Scientist: How does a binder cover a site where hydrophobic side chains lie among lysines and arginines? It has to bury the former without stranding the charges. The target is the Ner winged helix-turn-helix DNA-binding domain-containing protein from an unclassified Thioclava.

Target sequence: MRYLDSTYDEHHEYVKYSLKVRGVLLSDIAKELGVSRALVSGALLGRYRSRKVESAVAAHLDTTPENLWPDRDHTDERNKTSRK

Starting minibinder, 81 residues: SPPTEAELREQDELLFELVMAIAAGGMRRFVSRLTSPRNVRFLLDSFRALLPAIEHVDREAARDTRRAIRALAARLARLEA

In silico complex, binder last:
């Protein structure tokens, strides 16, 4: 939450706009994944990590999560629940 | 009746705005400006559904989410009174 800056806002608007021009709503992604729309929104802003949401958004934009959010951790972990 | 595409887009924008308001410390001000009970109920339902997904992963996010839920519920009660 407290880790937002101005470049993050510009990137977020790019992702949001890219989904919009493709006719993809947050509700579409939430239904596809069976998750809250709020989780989708928060994951896009980086408030909390959801690899499911990140993968779905990246797929809709014909790219990868690594390309879309290079500053996030994309390593393949055996346990996807919390790590300290 | 199901929301229209325009309503779904408005709801998506409200979600982004609330998440950003929480990050900036403006959650209560944002919530106090909401005038549509339908939109407040949407946000409330969405954040209630969010909580189980994050409460065991991110304690700060869970706390912020609980605060938002309380503010939204109070706002809804005022709008529907």
């Amino acid at each position: 939450m407290r880790y937002l800056d101005s470049t993050y806002d510009e990137h977020h608007e790019y992702v949001k706009y890219s989904l919009k021009v493709r006719g993809v709503l947050l509700s579409d992604i939430a239904k596809e994944l069976g998750v809250s729309r709020a989780l989708v929104s928060g994951a896009l802003l980086g408030r909390y990590r959801s690899r499911k949401v990140e993968s779905a958004v990246a797929a809709h934009l014909d790219t990868t999560p690594e390309n879309l959010w290079p500053d996030r951790d994309h390593t393949d972990e055996r346990n996807k629940t919390s790590r300290k | 009746s199901p929301p229209t595409e325009a309503e779904l887009r408005e709801q998506d924008e409200l979600l982004f705005e609330l998440v950003m308001a929480i990050a900036a410390g403006g959650m209560r001000r944002f919530v106090s400006r909401l005038t549509s009970p339908r939109n407040v109920r949407f946000l409330l339902d969405s954040f209630r559904a969010l909580l189980p997904a994050i409460e065991h992963v991110d304690r700060e996010a869970a706390r912020d989410t609980r605060r938002a839920i309380r503010a939204l519920a109070a706002r809804l009660a005022r709008l529907e009174a």

Colleague: The structures and binding changes here all come from computer prediction, with nothing measured in the lab. Each design mutates the reference, meaning the best binder so far.

Scientist: Does I22W strengthen or weaken the complex with the target?

Colleague: It is predicted to weaken it greatly. Binder Ile22, in helix 1, has no consistent target contact, and with tryptophan the binder cannot be placed reliably. The bulky ring may not fit, though the contacts offer no explanation.

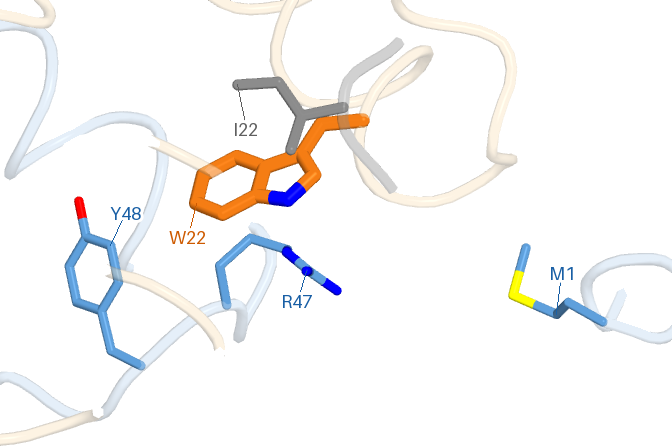
I22W near target Met1, Arg47 and Tyr48, with the old side chain gray, the new one orange and target residues blue. The close-ups each come from a single predicted structure, whose polar contacts are dashed; some don't hold up in repeat predictions, and the text doesn't count them.

Scientist: Would you expect R9Y/L15F to help this binder engage the target?

Colleague: No, I would expect it to hinder engagement severely. In helix 1, binder Arg9 rests against target Leu25, and binder Leu15 against target Arg37 and Ala38. With both made aromatic, no dependable arrangement emerges, and either could be responsible.

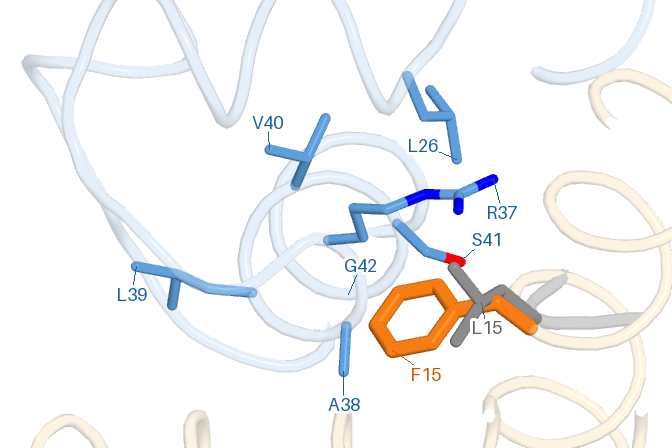
L15F laid onto the reference pose, near target Arg37, Ala38 and Ser41.

Scientist: Consider L15Y. Does it raise, lower, or preserve binding?

Colleague: It lowers predicted binding sharply. Leucine's fit against target Arg37 and Ala38 gives way to an uncertain placement of the whole binder, suggesting too little room here for an aromatic ring.

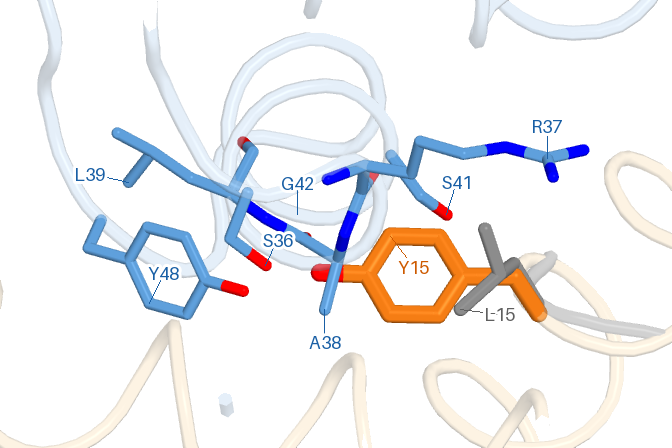
L15Y laid onto the reference pose, near target Arg37, Ala38 and Tyr48.

Scientist: Is L15Y/D64E better, worse or a tie?

Colleague: Far worse, as modelled. Binder Asp64, in helix 4, forms a salt bridge with target Arg47. Glutamate keeps the charge, but the complex is again uncertain. Since L15Y alone does that, the effect of D64E is unknown.

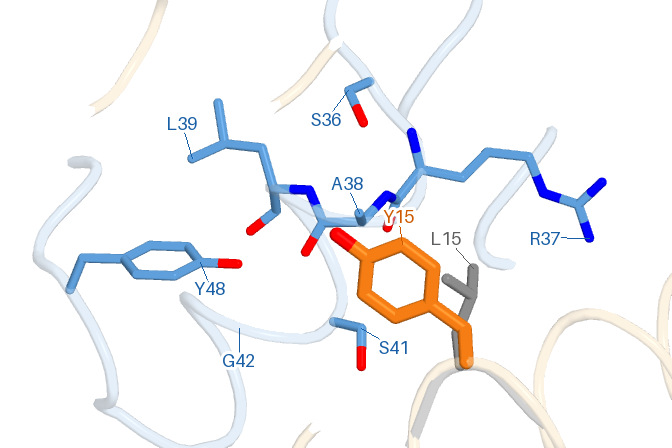
L15Y from the double mutant, laid onto the reference pose near target Arg37 and Ala38.

Scientist: Tell me what S46Q does to affinity.

Colleague: It raises predicted affinity greatly. Binder Ser46, in helix 3, has a backbone hydrogen bond with target Ser36. Glutamine instead bonds to the backbone of target Arg37 and Ala38 and lies against that arginine. Its longer side chain probably reaches groups that serine cannot. This design becomes the reference.

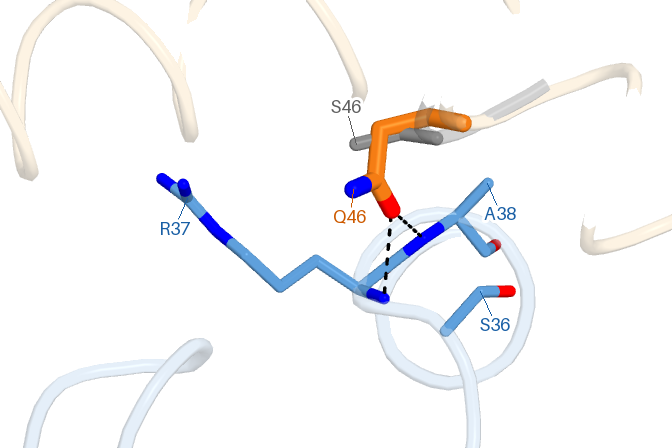
S46Q beside target Ser36, Arg37 and Ala38.

Scientist: Would the binder bind better or worse after V19F/M20D?

Colleague: Better, by prediction. In helix 1, binder Val19 touches target Gly42, Leu45 and Arg47, and phenylalanine extends that coverage to Ala38 and Ser41. Binder Met20 leans on target Leu45, which aspartate only grazes. Binder Glu13 loses its salt bridge to target Lys16, and binder Phe16 its contact with target His12. The ring's wider reach may outweigh these losses, but neither mutation is tested alone. Both carry forward.

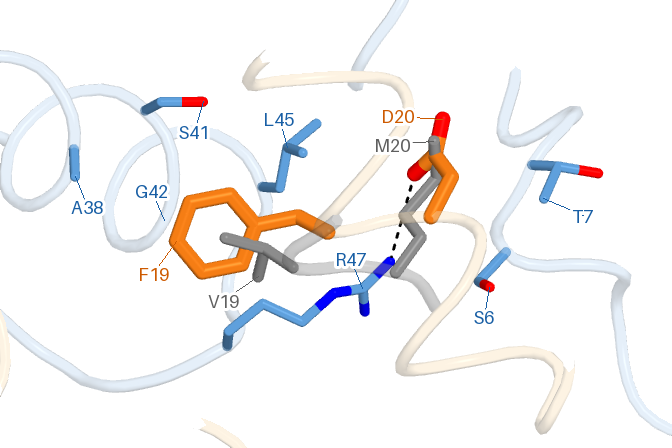
V19F/M20D near target Ala38, Ser41, Gly42, Leu45 and Arg47.

Scientist: Does H56G strengthen or weaken the complex?

Colleague: Neither, as computed. Position 56, in binder helix 3, makes no lasting target contact as histidine or glycine, consistent with a near tie. The reference keeps histidine.

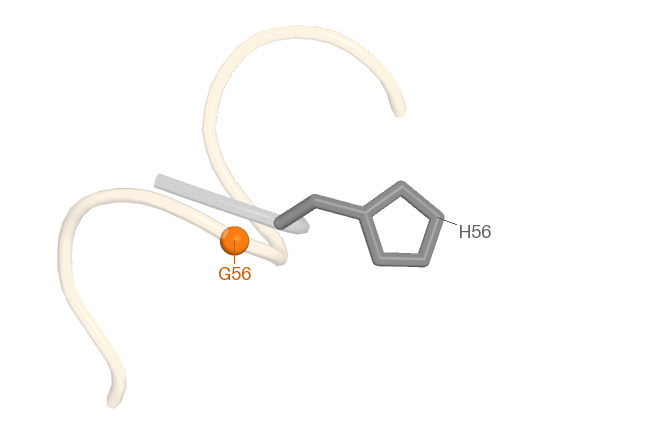
H56G, with no target residue close enough to draw.

Scientist: Would you expect R9H/Q11F to help engagement?

Colleague: No, it is predicted to hinder it badly. In helix 1, binder His9 keeps arginine's contact with target Leu25 and adds target Lys20. Binder Gln11 hydrogen-bonds to target Arg37, whereas phenylalanine scarcely meets it. Losing that bond is a plausible cause, though the mutations are not separated.

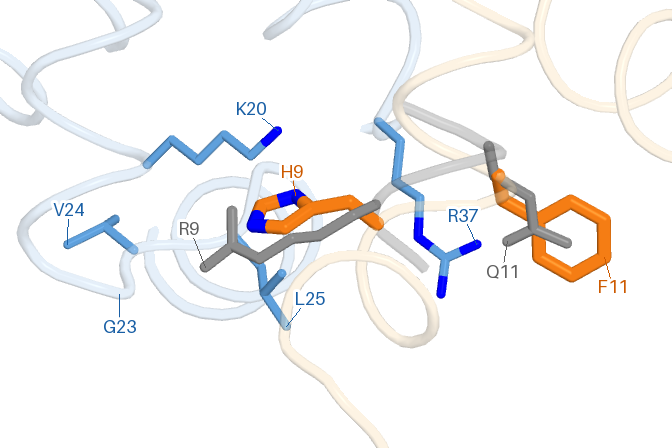
R9H/Q11F near target Lys20, Leu25 and Arg37.

Scientist: Consider F16D. Does it raise, lower, or preserve binding?

Colleague: It raises predicted binding. Binder Phe16, in helix 1, lies against target Lys16, Leu26, Ser41, Leu44 and Leu45. Aspartate keeps the Leu45 contact, hydrogen-bonds to target His12 and forms a salt bridge with target Lys16, which also pairs with binder Glu13 again.

There are costs. Both acids sit near target Glu13, and binder Arg9 near target Lys20, bringing like charges together. Binder Leu8 leaves target Leu25, and binder Asp12 loses its bond to the backbone of target Leu26. The new polar pairings apparently matter more, and F16D joins the reference.

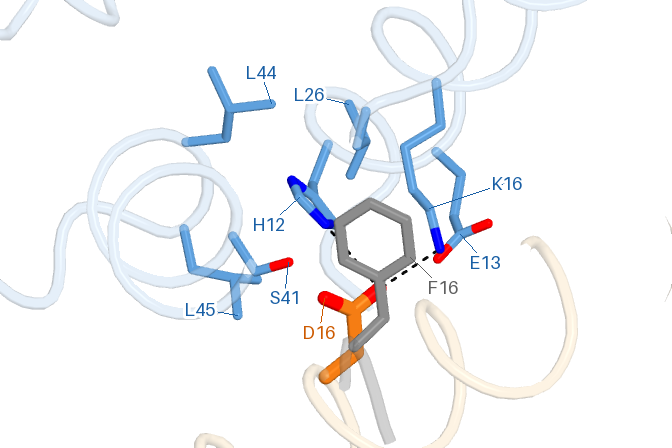
F16D among target His12, Glu13, Lys16 and Leu45.

Scientist: How would you tag Q46D: better, worse or tie?

Colleague: Far worse, in the prediction. Aspartate still bonds to the backbone of target Arg37 and Ala38 and touches both, so the local contacts do not explain the drop. Elsewhere, binder Asp16 trades target Leu45 for Ser41. Since glutamine beats both serine and aspartate, its length and neutral amide may matter.

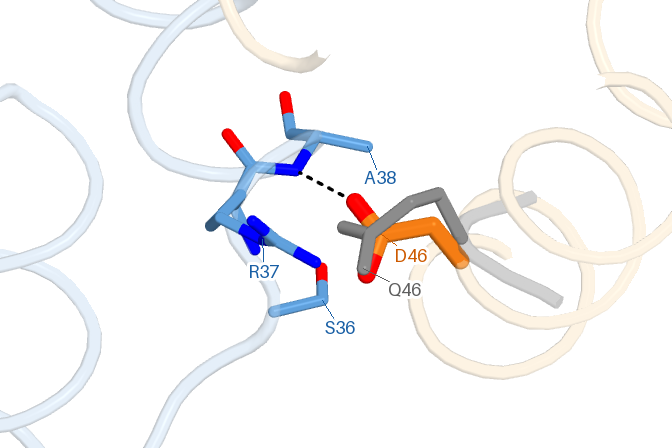
Q46D beside target Ser36, Arg37 and Ala38.

Scientist: What does A23Y do to affinity?

Colleague: It lowers modelled affinity steeply. Binder Ala23, in helix 1, just brushes target Arg47, while tyrosine lies against it and hydrogen-bonds to its backbone. Those gains leave the loss unexplained, a reminder that added contacts need not improve a design.

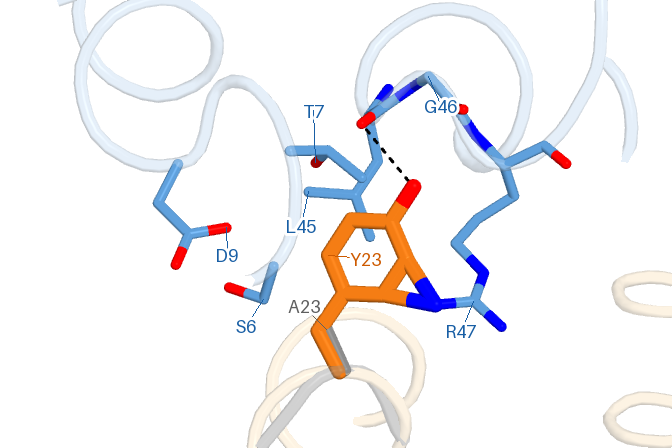
A23Y near target Leu45, Gly46 and Arg47, with the old binder laid onto the new pose.

Scientist: Would binding be better or worse after L15N/L50Y?

Colleague: Much worse, as predicted. Binder Leu15 covers target Arg37, Ala38 and Ser41, and binder Leu50, in helix 3, covers target Ala38, Leu39 and Tyr48. Replacing both leaves no trustworthy placement. Burying a polar amide or fitting a larger ring could each be the difficulty.

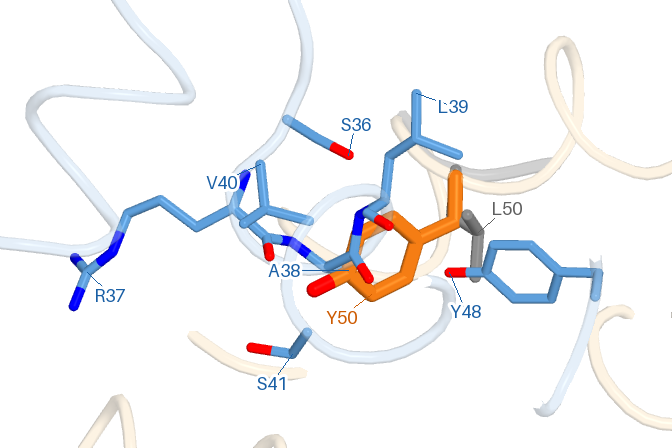
L50Y laid onto the reference pose, near target Ala38, Leu39 and Tyr48.

Scientist: Does A53P/A61E strengthen or weaken the complex?

Colleague: It weakens the modelled complex greatly. Binder position 53 touches target Leu39 either way. In helix 4, binder Glu61 keeps alanine's contact with target Tyr48 and adds a salt bridge to target Arg47, while binder Glu13 loses its bridge to target Lys16. Proline could distort helix 3, but either mutation may be responsible.

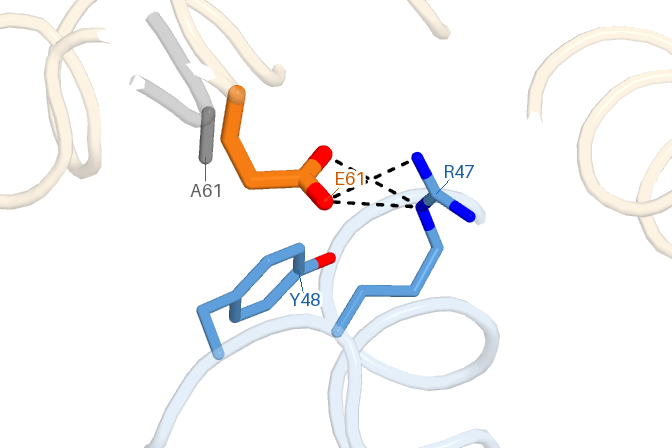
A61E beside target Arg47 and Tyr48.

Scientist: Would you expect F19L/A53V to help engagement?

Colleague: No, I would expect much poorer engagement. Binder Phe19 spans target Ala38, Ser41, Gly42, Leu45, Arg47 and Tyr48, of which leucine retains only Ser41 and Leu45. Binder Val53 touches target Leu39 as alanine does. Some contacts to target Arg37 also disappear. Reduced coverage is a likely cause, although valine may contribute.

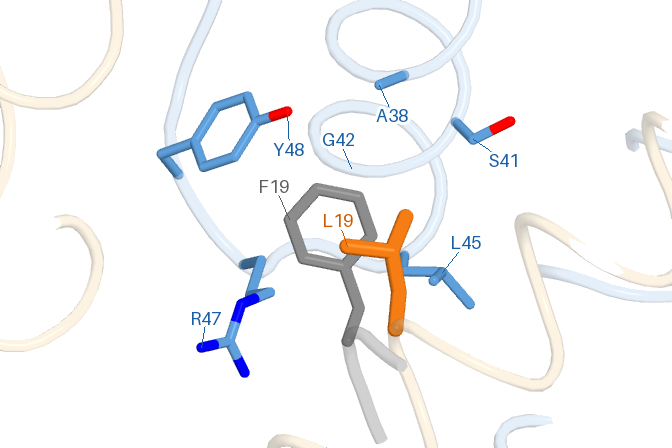
F19L near target Ser41, Gly42, Leu45 and Tyr48.

Scientist: Consider L50N. Does it raise, lower, or preserve binding?

Colleague: It lowers computed binding sharply. Asparagine still meets target Ala38 and Leu39, but swaps leucine's packing against target Tyr48 for a hydrogen bond. This largely nonpolar patch probably repays too little of the cost of stripping water from an amide.

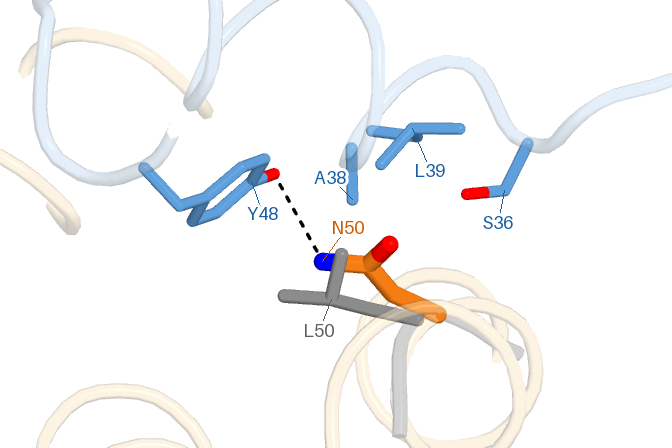
L50N near target Ala38, Leu39 and Tyr48.

Scientist: Better, worse or tie for A61I?

Colleague: Far worse, by prediction. Binder Ala61 nestles against target Tyr48, whereas isoleucine only skims it and target Arg47. Binder Asp16 also switches its hydrogen bond from target His12 to Ser41. The branched side chain may keep helix 4 from settling closely.

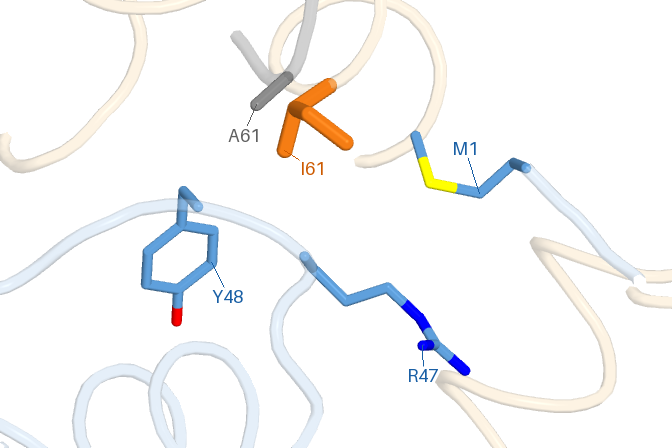
A61I near target Met1, Arg47 and Tyr48.

Scientist: Tell me what V57W does to affinity.

Colleague: It lowers predicted affinity. Binder Val57, in helix 3, hardly reaches target Arg49, and tryptophan instead meets target Lys80. Meanwhile binder Asp16 loses target Leu45 and binder Ala61 loses target Tyr48, so an outlying contact seems to come at the expense of central ones.

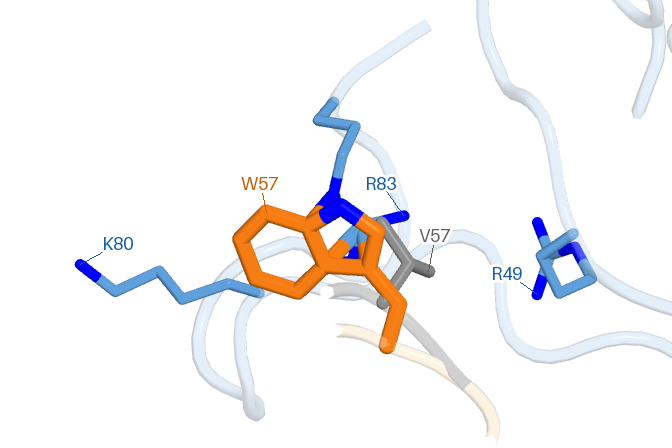
V57W near target Arg49, Lys80 and Arg83.

Scientist: Which design is best overall?

Colleague: The one carrying F16D/V19F/M20D/S46Q. Its interface is confidently modelled, and it is predicted to bind far better than the start.

Final sequence: SPPTEAELREQDELLDELFDAIAAGGMRRFVSRLTSPRNVRFLLDQFRALLPAIEHVDREAARDTRRAIRALAARLARLEA

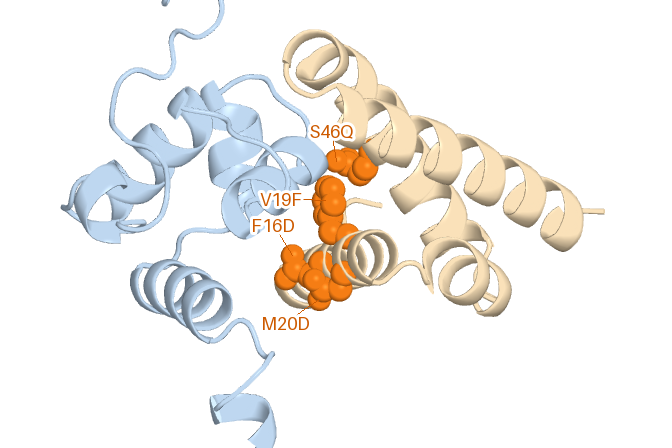
The whole final complex, target pale blue and binder pale orange, with side chains that differ from the start as orange spheres.

Scientist: So what does this target want from a binder?

Colleague: The predictions favor a hydrophobic center with specific polar partners around it. Binder Leu15, Phe19 and Leu50 cover the target surface from Arg37 to Tyr48, with leucines at 15 and 50 and a broad ring at 19. A small binder Ala61 suits target Tyr48. Binder Gln46 bonds to the target backbone, while binder Gln11 and Asp12 hold target Arg37. Acids meet other basic residues too: binder Glu13 and Asp16 pair with target Lys16, and in the final model binder Asp20 pairs with target Arg47.

On the binder, the predictions argue against tyrosine at 15, asparagine at 50, shorter side chains at 46, and added bulk at 22, 23, 57 or 61, even where it brings a new contact.